Q: The target is a phosphotransferase system EIIB component type 2/3 domain-containing protein from Eubacteriales.

Target sequence: MLKIIVVCGMGLGSSHYISMNVIDILKSHEIHANVENCDLLSAFSKEGHIFIGADYFMEQLEDQPFKVCLDDLFDKEELEKKLLEAVDSFYESN

Starting antibody Fv, numbered sequentially along each chain: VH: QVQLQQSGAEVKKPGESLKISCKGSGYSFTDFALGWVRQMPGKGLEWMGIISPDESSTRYSPSFQGQVTISADKSISTAYMQWSSLKASDTAMYYCARNPFEPYSSRGYHPDLVMDIWGQGTMVTVSS VL: DIQMTQSPSTLSASVGDRVTITCRASQSIKNYLAWYQQKPGKAPKLLIYQASTLESGVPSRFSGSESGTEFTLTISSLQPDDFATYYCQQDRLIPHTFGQGTKLEIK

Modelled complex:
């Protein structure tokens, strides 16, 4: 099963918002995945297929090959486009 | 008012253990990371490591990995640094500092790992 | 690890002078650069983050700029209260290394 890790800083706001939008996008495209949240520090030890977060956080995760780097955390169109590209890219490299 | 209150100065001998504390108040403790910085006498600032109190996740500078343990007890809004066996070279001022988070920026956000509020420091002296 | 090279090590200046302190990163850190002020016997204080954004409550005579991997802290008109040691720090990649510091001495 596809495992998606939403990486954020401290606090509940942006992590919750991004995760809800990820789940909604995956559901609307009939993509089955497990979506999990964590902070940046936990992300260094997480196992996952796709990592999503702000560019600052994603750049700290240098060794992860499938990353969704968000410029605007509240832009659903950006998230959808980049998430679907990452999902396609992941399955093509499988 | 956001504050970080550190435990008092310590005078120890080589080989002794030590645990120093950093208590946060005036903010939601689990919404921010806490970083630790060493300053040896007459020297500059050295980044030691960082903890997320909510998840108890840590990262260390390679220079300090395995030398100290960073931990937190979020139920009392307190982070800790501890040594199992102090060395004379551990003599230094130790600061904790809060790393702010800005979760709602529509143009991006401020880095969470910038140190906006600092504790007053804990002087640790290790001599035989 | 990213090395932060700060210069000069010591700077002497008079009240009213314009002073500039430089920090160079060993690789690109984008704008993830902060400046701190530390007075003797006190904890450091955040002045500037994201290379050029002034922290709340910091006097407008302080400013920061960047060009490639070179970052500058500028004090437009030095005041007596500005006697301190200044540190840069990169926060792009862990470990979040500091520069070695610049001691600003007022004549």
């Amino acid at each position: 099963m596809l495992k998606i890790i939403v990486v954020c800083g401290m606090g509940l706001g942006s992590s919750h918002y991004i995760s809800m939008n990820v789940i909604d996008i995956l559901k609307s495209h009939e993509i089955h995945a497990n979506v999990e949240n964590c902070d940046l520090l936990s992300a260094f030890s997480k196992e996952g297929h796709i990592f999503i977060g702000a560019d600052y956080f994603m750049e700290q995760l240098e060794d992860q090959p499938f990353k969704v780097c968000l410029d605007d955390l509240f832009d659903k169109e950006e998230l959808e486009k980049k998430l679907l590209e990452a999902v396609d890219s992941f399955y093509e490299s499988n | 008012q956001v504050q970080l209150q550190q435990s008092g100065a310590e005078v120890k001998k080589p080989g002794e253990s030590l645990k120093i504390s950093c208590k946060g108040s005036g903010y939601s403790f689990t919404d921010f990371a806490l970083g630790w910085v060493r300053q040896m006498p007459g020297k500059g600032l050295e980044w030691m490591g960082i903890i997320s109190p909510d998840e108890s996740s840590t990262r260390y500078s390679p220079s300090f990995q395995g030398q100290v343990t960073i931990s937190a007890d979020k139920s009392i809004s307190t982070a800790y640094m501890q040594w199992s066996s102090l060395k004379a070279s551990d003599t230094a001022m130790y600061y904790c500092a809060r790393n702010p988070f800005e979760p709602y920026s529509s143009r991006g956000y401020h880095p969470d790992l910038v140190m906006d509020i600092w504790g007053q420091g804990t002087m640790v002296t290790v001599s035989s | 690890d990213i090395q932060m090279t700060q210069s000069p090590s010591t700077l002497s200046a008079s009240v009213g002078d314009r002073v500039t302190i430089t920090c160079r990163a060993s690789q690109s850190i984008k704008n993830y650069l902060a400046w701190y002020q530390q007075k003797p016997g006190k904890a450091p204080k955040l002045l500037i983050y994201q290379a050029s954004t002034l922290e709340s409550g910091v006097p407008s005579r302080f400013s920061g700029s960047e060009s490639g991997t070179e970052f500058t802290l500028t004090i437009s008109s030095l005041q007596p209260d500005d006697f301190a040691t200044y540190y840069c720090q990169q926060d792009r990649l862990i470990p979040h290394t500091f520069g070695q510091g610049t001691k600003l001495e007022i004549k």

A: The structures and binding effects discussed here are computed, so they are presumably reasonable guesses but not measurements.

Q: With the starting design as the template, what does VH I50Y/Y109K with VL R92G do?

A: The predicted effect is negative. In the template, VH Ile50 (CDR-H2) rests against the target's Leu41, VH Tyr109 (CDR-H3) against its Ala54 and Phe57, and VL Arg92 (CDR-L3) forms a salt bridge with its Glu59. The candidate cannot be placed reliably, so the cause is unclear.

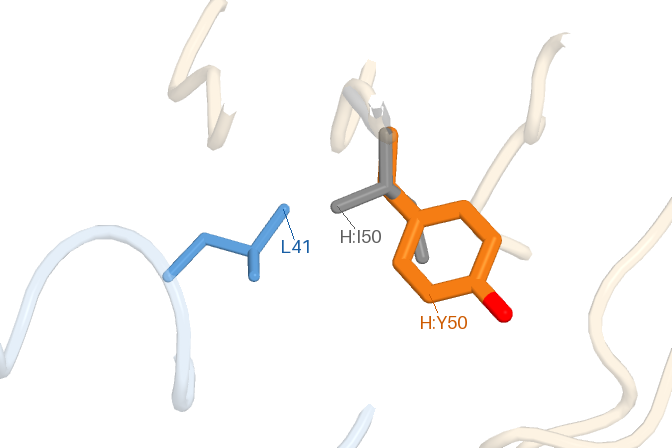
VH I50Y, overlaid on the template's pose near Leu41, with old side chains gray, new ones orange and target residues blue. Here and below, any dashes link polar atoms that lie close in one sampled model; only those that persist from model to model count as bonds in the text.

Q: What about VH I51P with VL L93R?

A: The predicted effect is strongly negative. VH Ile51 only grazes the target's Leu41, while VL Leu93 lies against its Glu62. No dependable pose emerges, though proline may distort the start of CDR-H2.

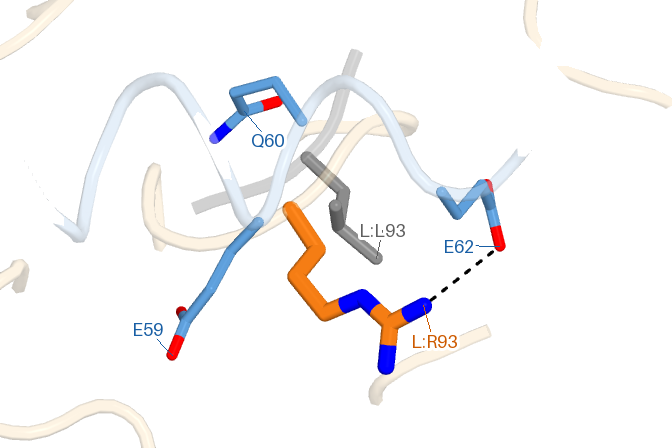
VL L93R with the target's Glu59, Gln60 and Glu62.

Q: And VH E55A/L113S with VL L93V?

A: This is also strongly negative in the prediction. VH Glu55 (CDR-H2) hydrogen-bonds to the target's Ser42 and Asp39 backbone, and VH Leu113 (CDR-H3) meets its Tyr56. All three replacements are smaller and may give up useful contact, but the pose is too uncertain to tell.

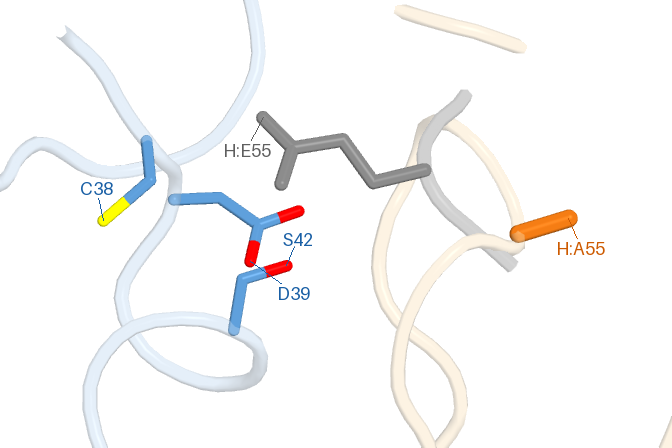
VH E55A, overlaid on the template's pose near the target's Cys38, Asp39 and Ser42.

Q: How does VH S52D/S56G, in CDR-H2, fare?

A: The predicted effect is about neutral. VH Ser52 hydrogen-bonds to the target's Asp39, whereas aspartate keeps the neighboring Met10 contact but sets like charges together. VH Glu55 also loses its hydrogen bonds, and VH position 56 makes no lasting contact either way. The contacts don't explain why this costs so little.

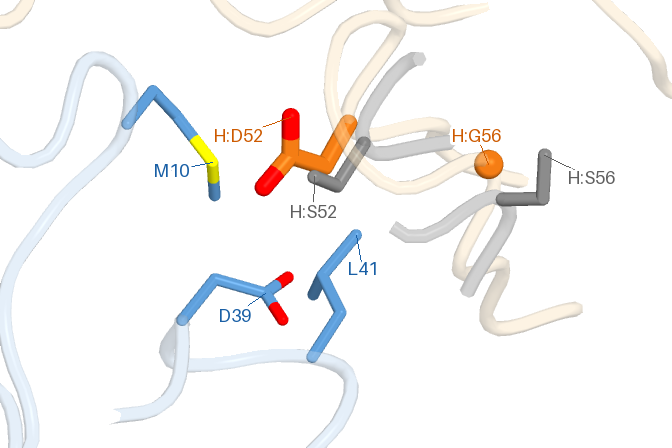
VH S52D/S56G with the target's Met10, Asp39 and Leu41.

Q: What happens with VH S52N/D54E and VL D91N?

A: The predicted effect is positive, and this candidate becomes the template. VH Asn52 keeps the hydrogen bond to the target's Asp39 and adds one to its Met10 backbone, as an uncharged amide is well suited to do. VH Glu54 now brushes Met10, and VH Phe101 gains contact with the target's Leu40. VL position 91 loses a backbone bond to the target's Tyr56, and VH Glu55 and Ser57 lose hydrogen bonds too. VH Asn52 is a plausible contributor, but no edit is isolated.

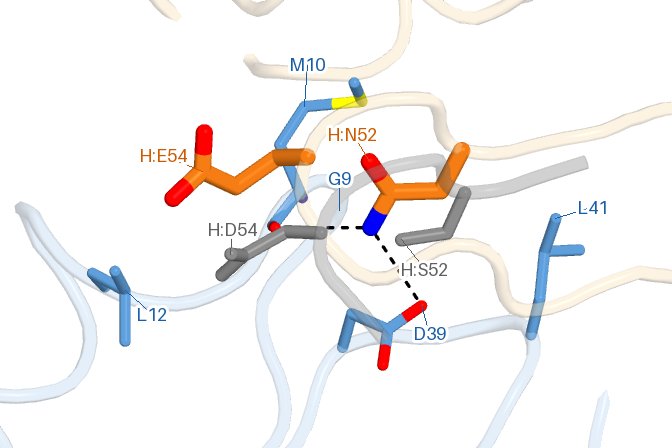
VH S52N/D54E with the target's Gly9, Met10, Leu12, Asp39 and Leu41.

Q: What does VL R92K do alone?

A: Its predicted effect is negative. Lysine keeps the backbone hydrogen bond to the target's Gln60 but loses the salt bridge to Glu59. Positive charge alone seems insufficient, perhaps because arginine reaches farther.

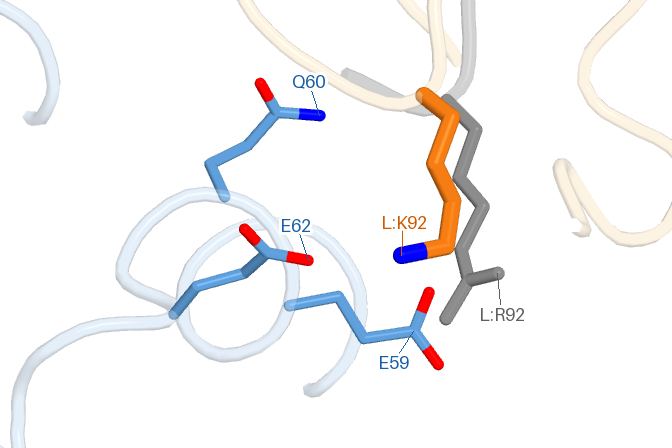
VL R92K with the target's Glu59, Gln60 and Glu62.

Q: And VH P103A with VL Y32R/R92Y?

A: The prediction is essentially unchanged, so the template stays. VL Tyr92 touches the target's Glu59 without a salt bridge. Meanwhile VL Arg32 (CDR-L1), replacing a lightly engaged tyrosine, pairs with the target's Asp55 and Glu59, which may compensate. VH Ala103 (CDR-H3) gives up proline's contact with the target's Phe57.

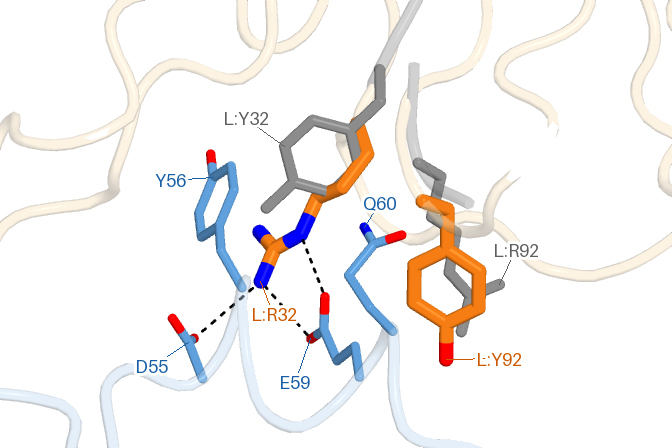
VL Y32R/R92Y with the target's Asp55, Tyr56, Glu59 and Gln60.

Q: What comes of VH I50R/P53N/E54P?

A: A large negative effect is predicted. The template residues meet the target's Leu41 and Met10, both hydrophobic, and the candidate has no trustworthy pose. A charge beside Leu41 or a relocated proline in CDR-H2 could be responsible.

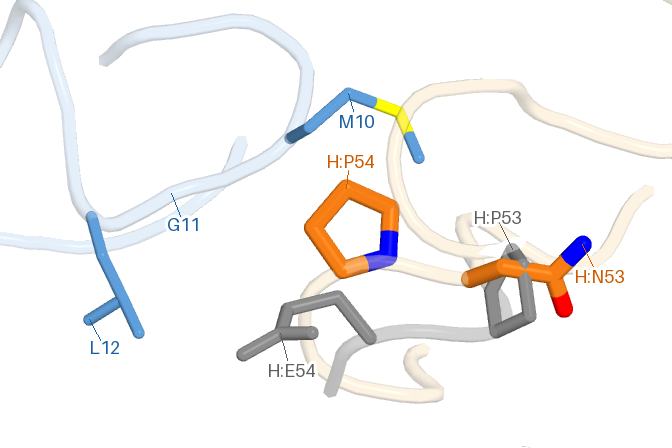
VH P53N/E54P, overlaid on the template's pose near the target's Met10, Gly11 and Leu12.

Q: What about VH P103V/H110E, in CDR-H3?

A: The predicted effect is neutral. VH Pro103's contact with the target's Phe57 disappears, as does VH His110's faint one with Tyr56, and neither replacement engages steadily. These contacts appear dispensable.

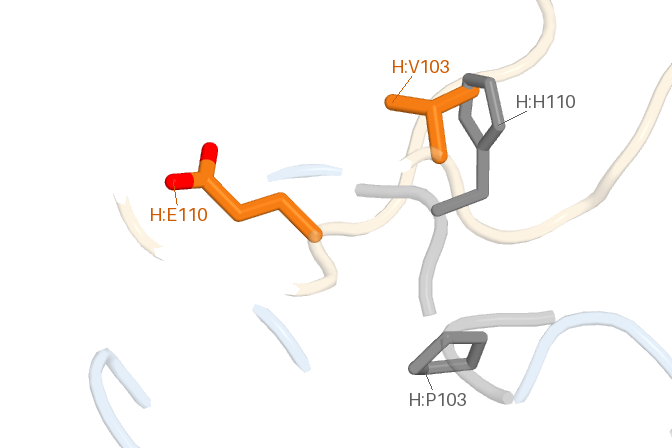
VH P103V/H110E, with the template overlaid on the new pose and no target residue close enough to draw.

Q: How does VH D31Y/I50K/P103A do?

A: The prediction is strongly negative. VH position 31 (CDR-H1) still just grazes the target's Met10, and VH Ala103 again loses Phe57. VH Lys50 keeps touching the target's Leu41, but brings a charge to that hydrophobic spot, and VH Phe101 loses the target's Gly9 and Leu40. Since VH P103A also appears in a neutral candidate, the lysine is a likelier, though unproven, cause.

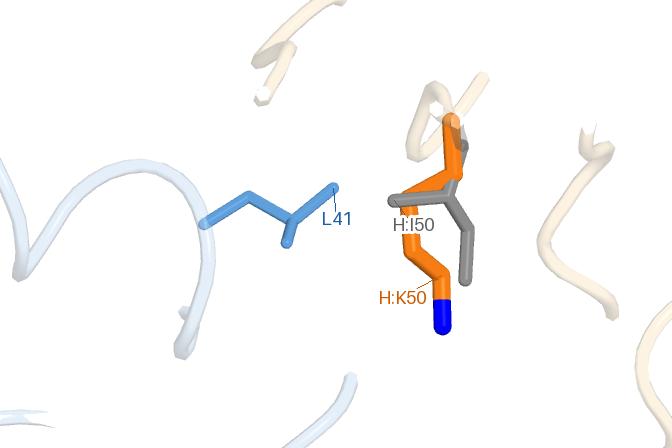
VH I50K with the target's Leu41.

Q: And VH E102Y/P103Y with VL Q27Y?

A: The predicted effect comes out negative. VH Tyr102 trades glutamate's light touch on the target's Tyr56 for contact with Phe57, which VH position 103 loses. VL position 27 (CDR-L1) loses a faint contact with the target's Glu62. The added rings gain little, but the contacts single out no cause.

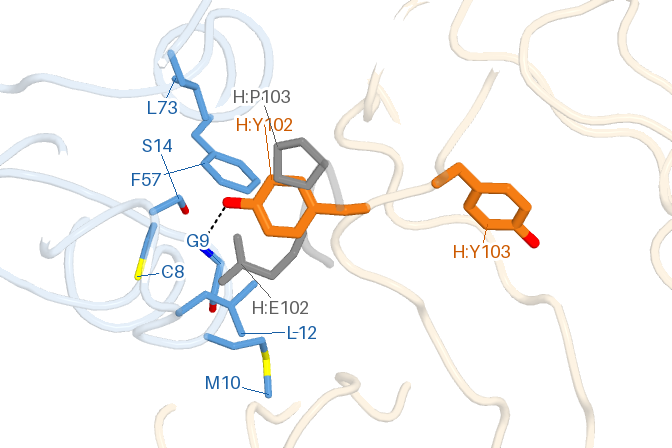
VH E102Y/P103Y with the target's Cys8, Gly9, Met10, Leu12, Ser14, Phe57 and Leu73.

Q: What does VL I94T do, in CDR-L3?

A: It has a negative predicted effect. VL Ile94 sits against the target's Phe44 and hydrogen-bonds through its backbone to Gln60, while threonine only skims both. A smaller, more polar side chain probably covers the aromatic ring less well.

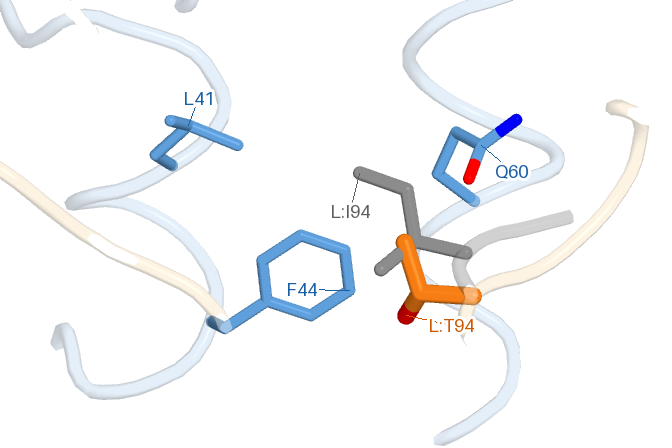
VL I94T with the target's Leu41, Phe44 and Gln60.

Q: What about VH N52D/P53I?

A: The predicted effect is sharply negative. VH Asp52 loses asparagine's hydrogen bonds to the target's Met10 and Asp39 and faces Asp39 with a like charge. VH Ile53 loses proline's Met10 contact, and VH Ser57 slips off the target's Leu41 and Ser42. Aspartate was tolerated earlier in place of serine, so repulsion alone is unlikely to explain this; losing the amide and the proline may both matter.

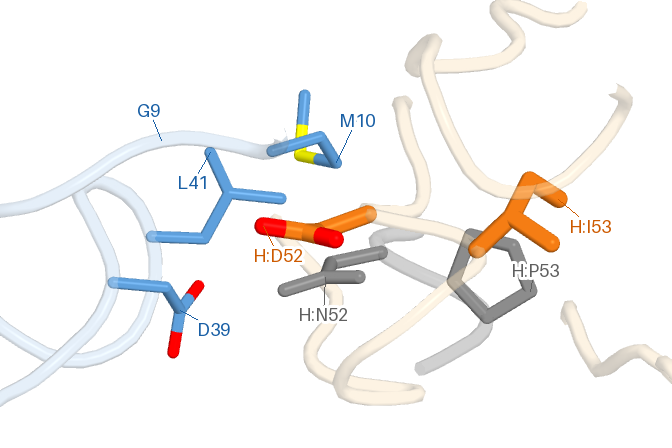
VH N52D/P53I with the target's Gly9, Met10, Asp39 and Leu41.

Q: And VH A33P with VL Y32W/L93P?

A: Strongly negative, the prediction says. VH Pro33 (CDR-H1) keeps alanine's contact with the target's Met10, and VL Trp32 meets its Tyr56 and Glu59 more fully than tyrosine does. However, VL Pro93 has less contact with the target's Gln60 than leucine, and VH Ser57 loses Leu41 and Ser42. The prolines may strain their loops.

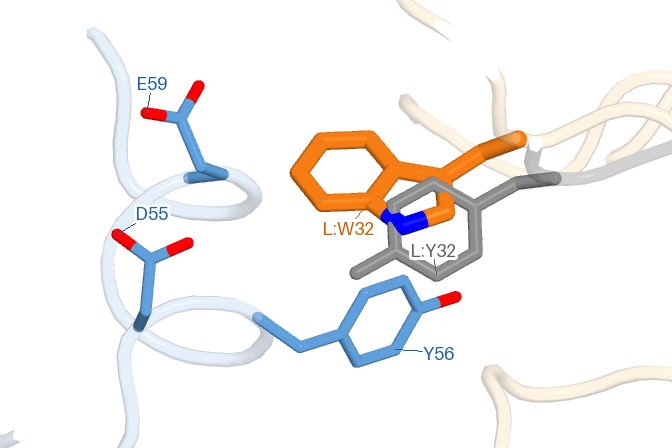
VL Y32W with the target's Asp55, Tyr56 and Glu59.

Q: What follows from VH S57N alone?

A: A large negative effect is predicted. Both residues hydrogen-bond to the target's Asp39, but only serine also nestles against Leu41 and Ser42. VH Glu55 loses its Asp39 contact as well. This CDR-H2 site probably lacks room for the larger amide.

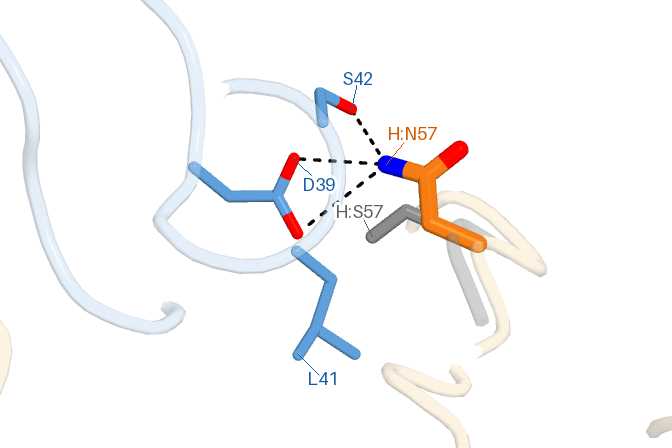
VH S57N with the target's Asp39, Leu41 and Ser42.

Q: How does VH D31E with VL I94L fare?

A: The predicted effect is positive, making this the new template. VH Glu31 only brushes the target's Met10, as aspartate does. VL Leu94 keeps the Phe44 contact and the backbone bond to Gln60. VL His96 gains a hydrogen bond to the target's Tyr56, while VH Arg59 loses Leu41. Leucine may fit the ring better, but the edits' contributions cannot be separated.

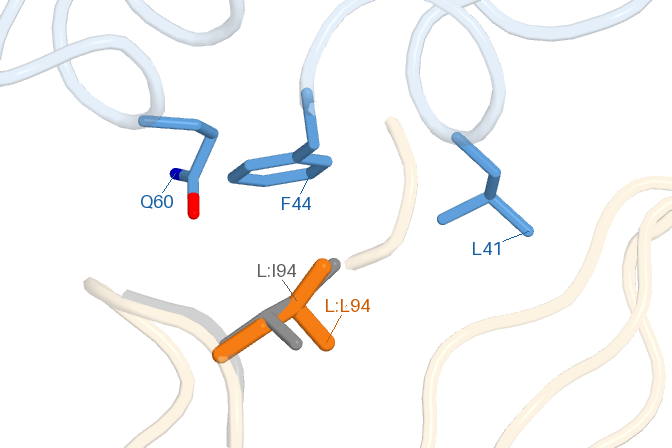
VL I94L with the target's Leu41, Phe44 and Gln60.

Q: And VL H96W, in CDR-L3?

A: Its predicted effect is positive, and it joins the template. Tryptophan gives up histidine's hydrogen bond to the target's Tyr56 and touches it only lightly, while VH Ser106 gains contact with the target's Phe74. The direct contacts don't explain the gain, though the larger ring might steady the neighboring loops.

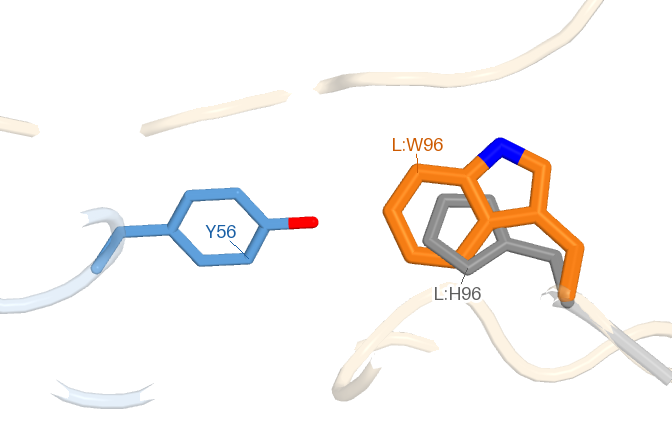
VL H96W with the target's Tyr56.

Q: Which design is best overall?

A: The current template, carrying VH D31E/S52N/D54E and VL D91N/I94L/H96W. Its predicted effect is strongly positive relative to the start, and its interface is modelled with confidence.

Final sequence: VH: QVQLQQSGAEVKKPGESLKISCKGSGYSFTEFALGWVRQMPGKGLEWMGIINPEESSTRYSPSFQGQVTISADKSISTAYMQWSSLKASDTAMYYCARNPFEPYSSRGYHPDLVMDIWGQGTMVTVSS VL: DIQMTQSPSTLSASVGDRVTITCRASQSIKNYLAWYQQKPGKAPKLLIYQASTLESGVPSRFSGSESGTEFTLTISSLQPDDFATYYCQQNRLLPWTFGQGTKLEIK

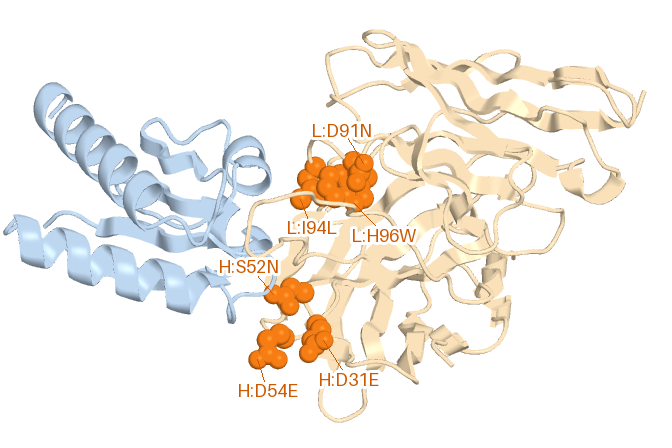
The final complex, with the target pale blue, the binder pale orange and side chains that differ from the start as orange spheres.

Q: What does this target want from a binder?

A: Around the target's Met10, Asp39 and Leu41, the predictions favor uncharged hydrogen-bonding residues, an amide at VH 52 and a small serine at VH 57, beside hydrophobic VH Ile50 and Phe101. The target's Phe44 favors an aliphatic side chain at VL 94, with leucine in the best design. Its acidic Asp55 and Glu59 suit well-placed positive charges, supplied by VL Lys30 and Arg92. Its Tyr56 is covered by VH Pro111, VH Leu113 and VL Tyr32, with tryptophan preferred over histidine nearby at VL 96.

The single edits argue against asparagine at VH 57, threonine at VL 94 and lysine at VL 92. Charged or aromatic residues at VH 50, new prolines in or beside the binding loops, and replacing VH Pro53 also look unfavorable in the predictions, though that evidence comes only from combined edits.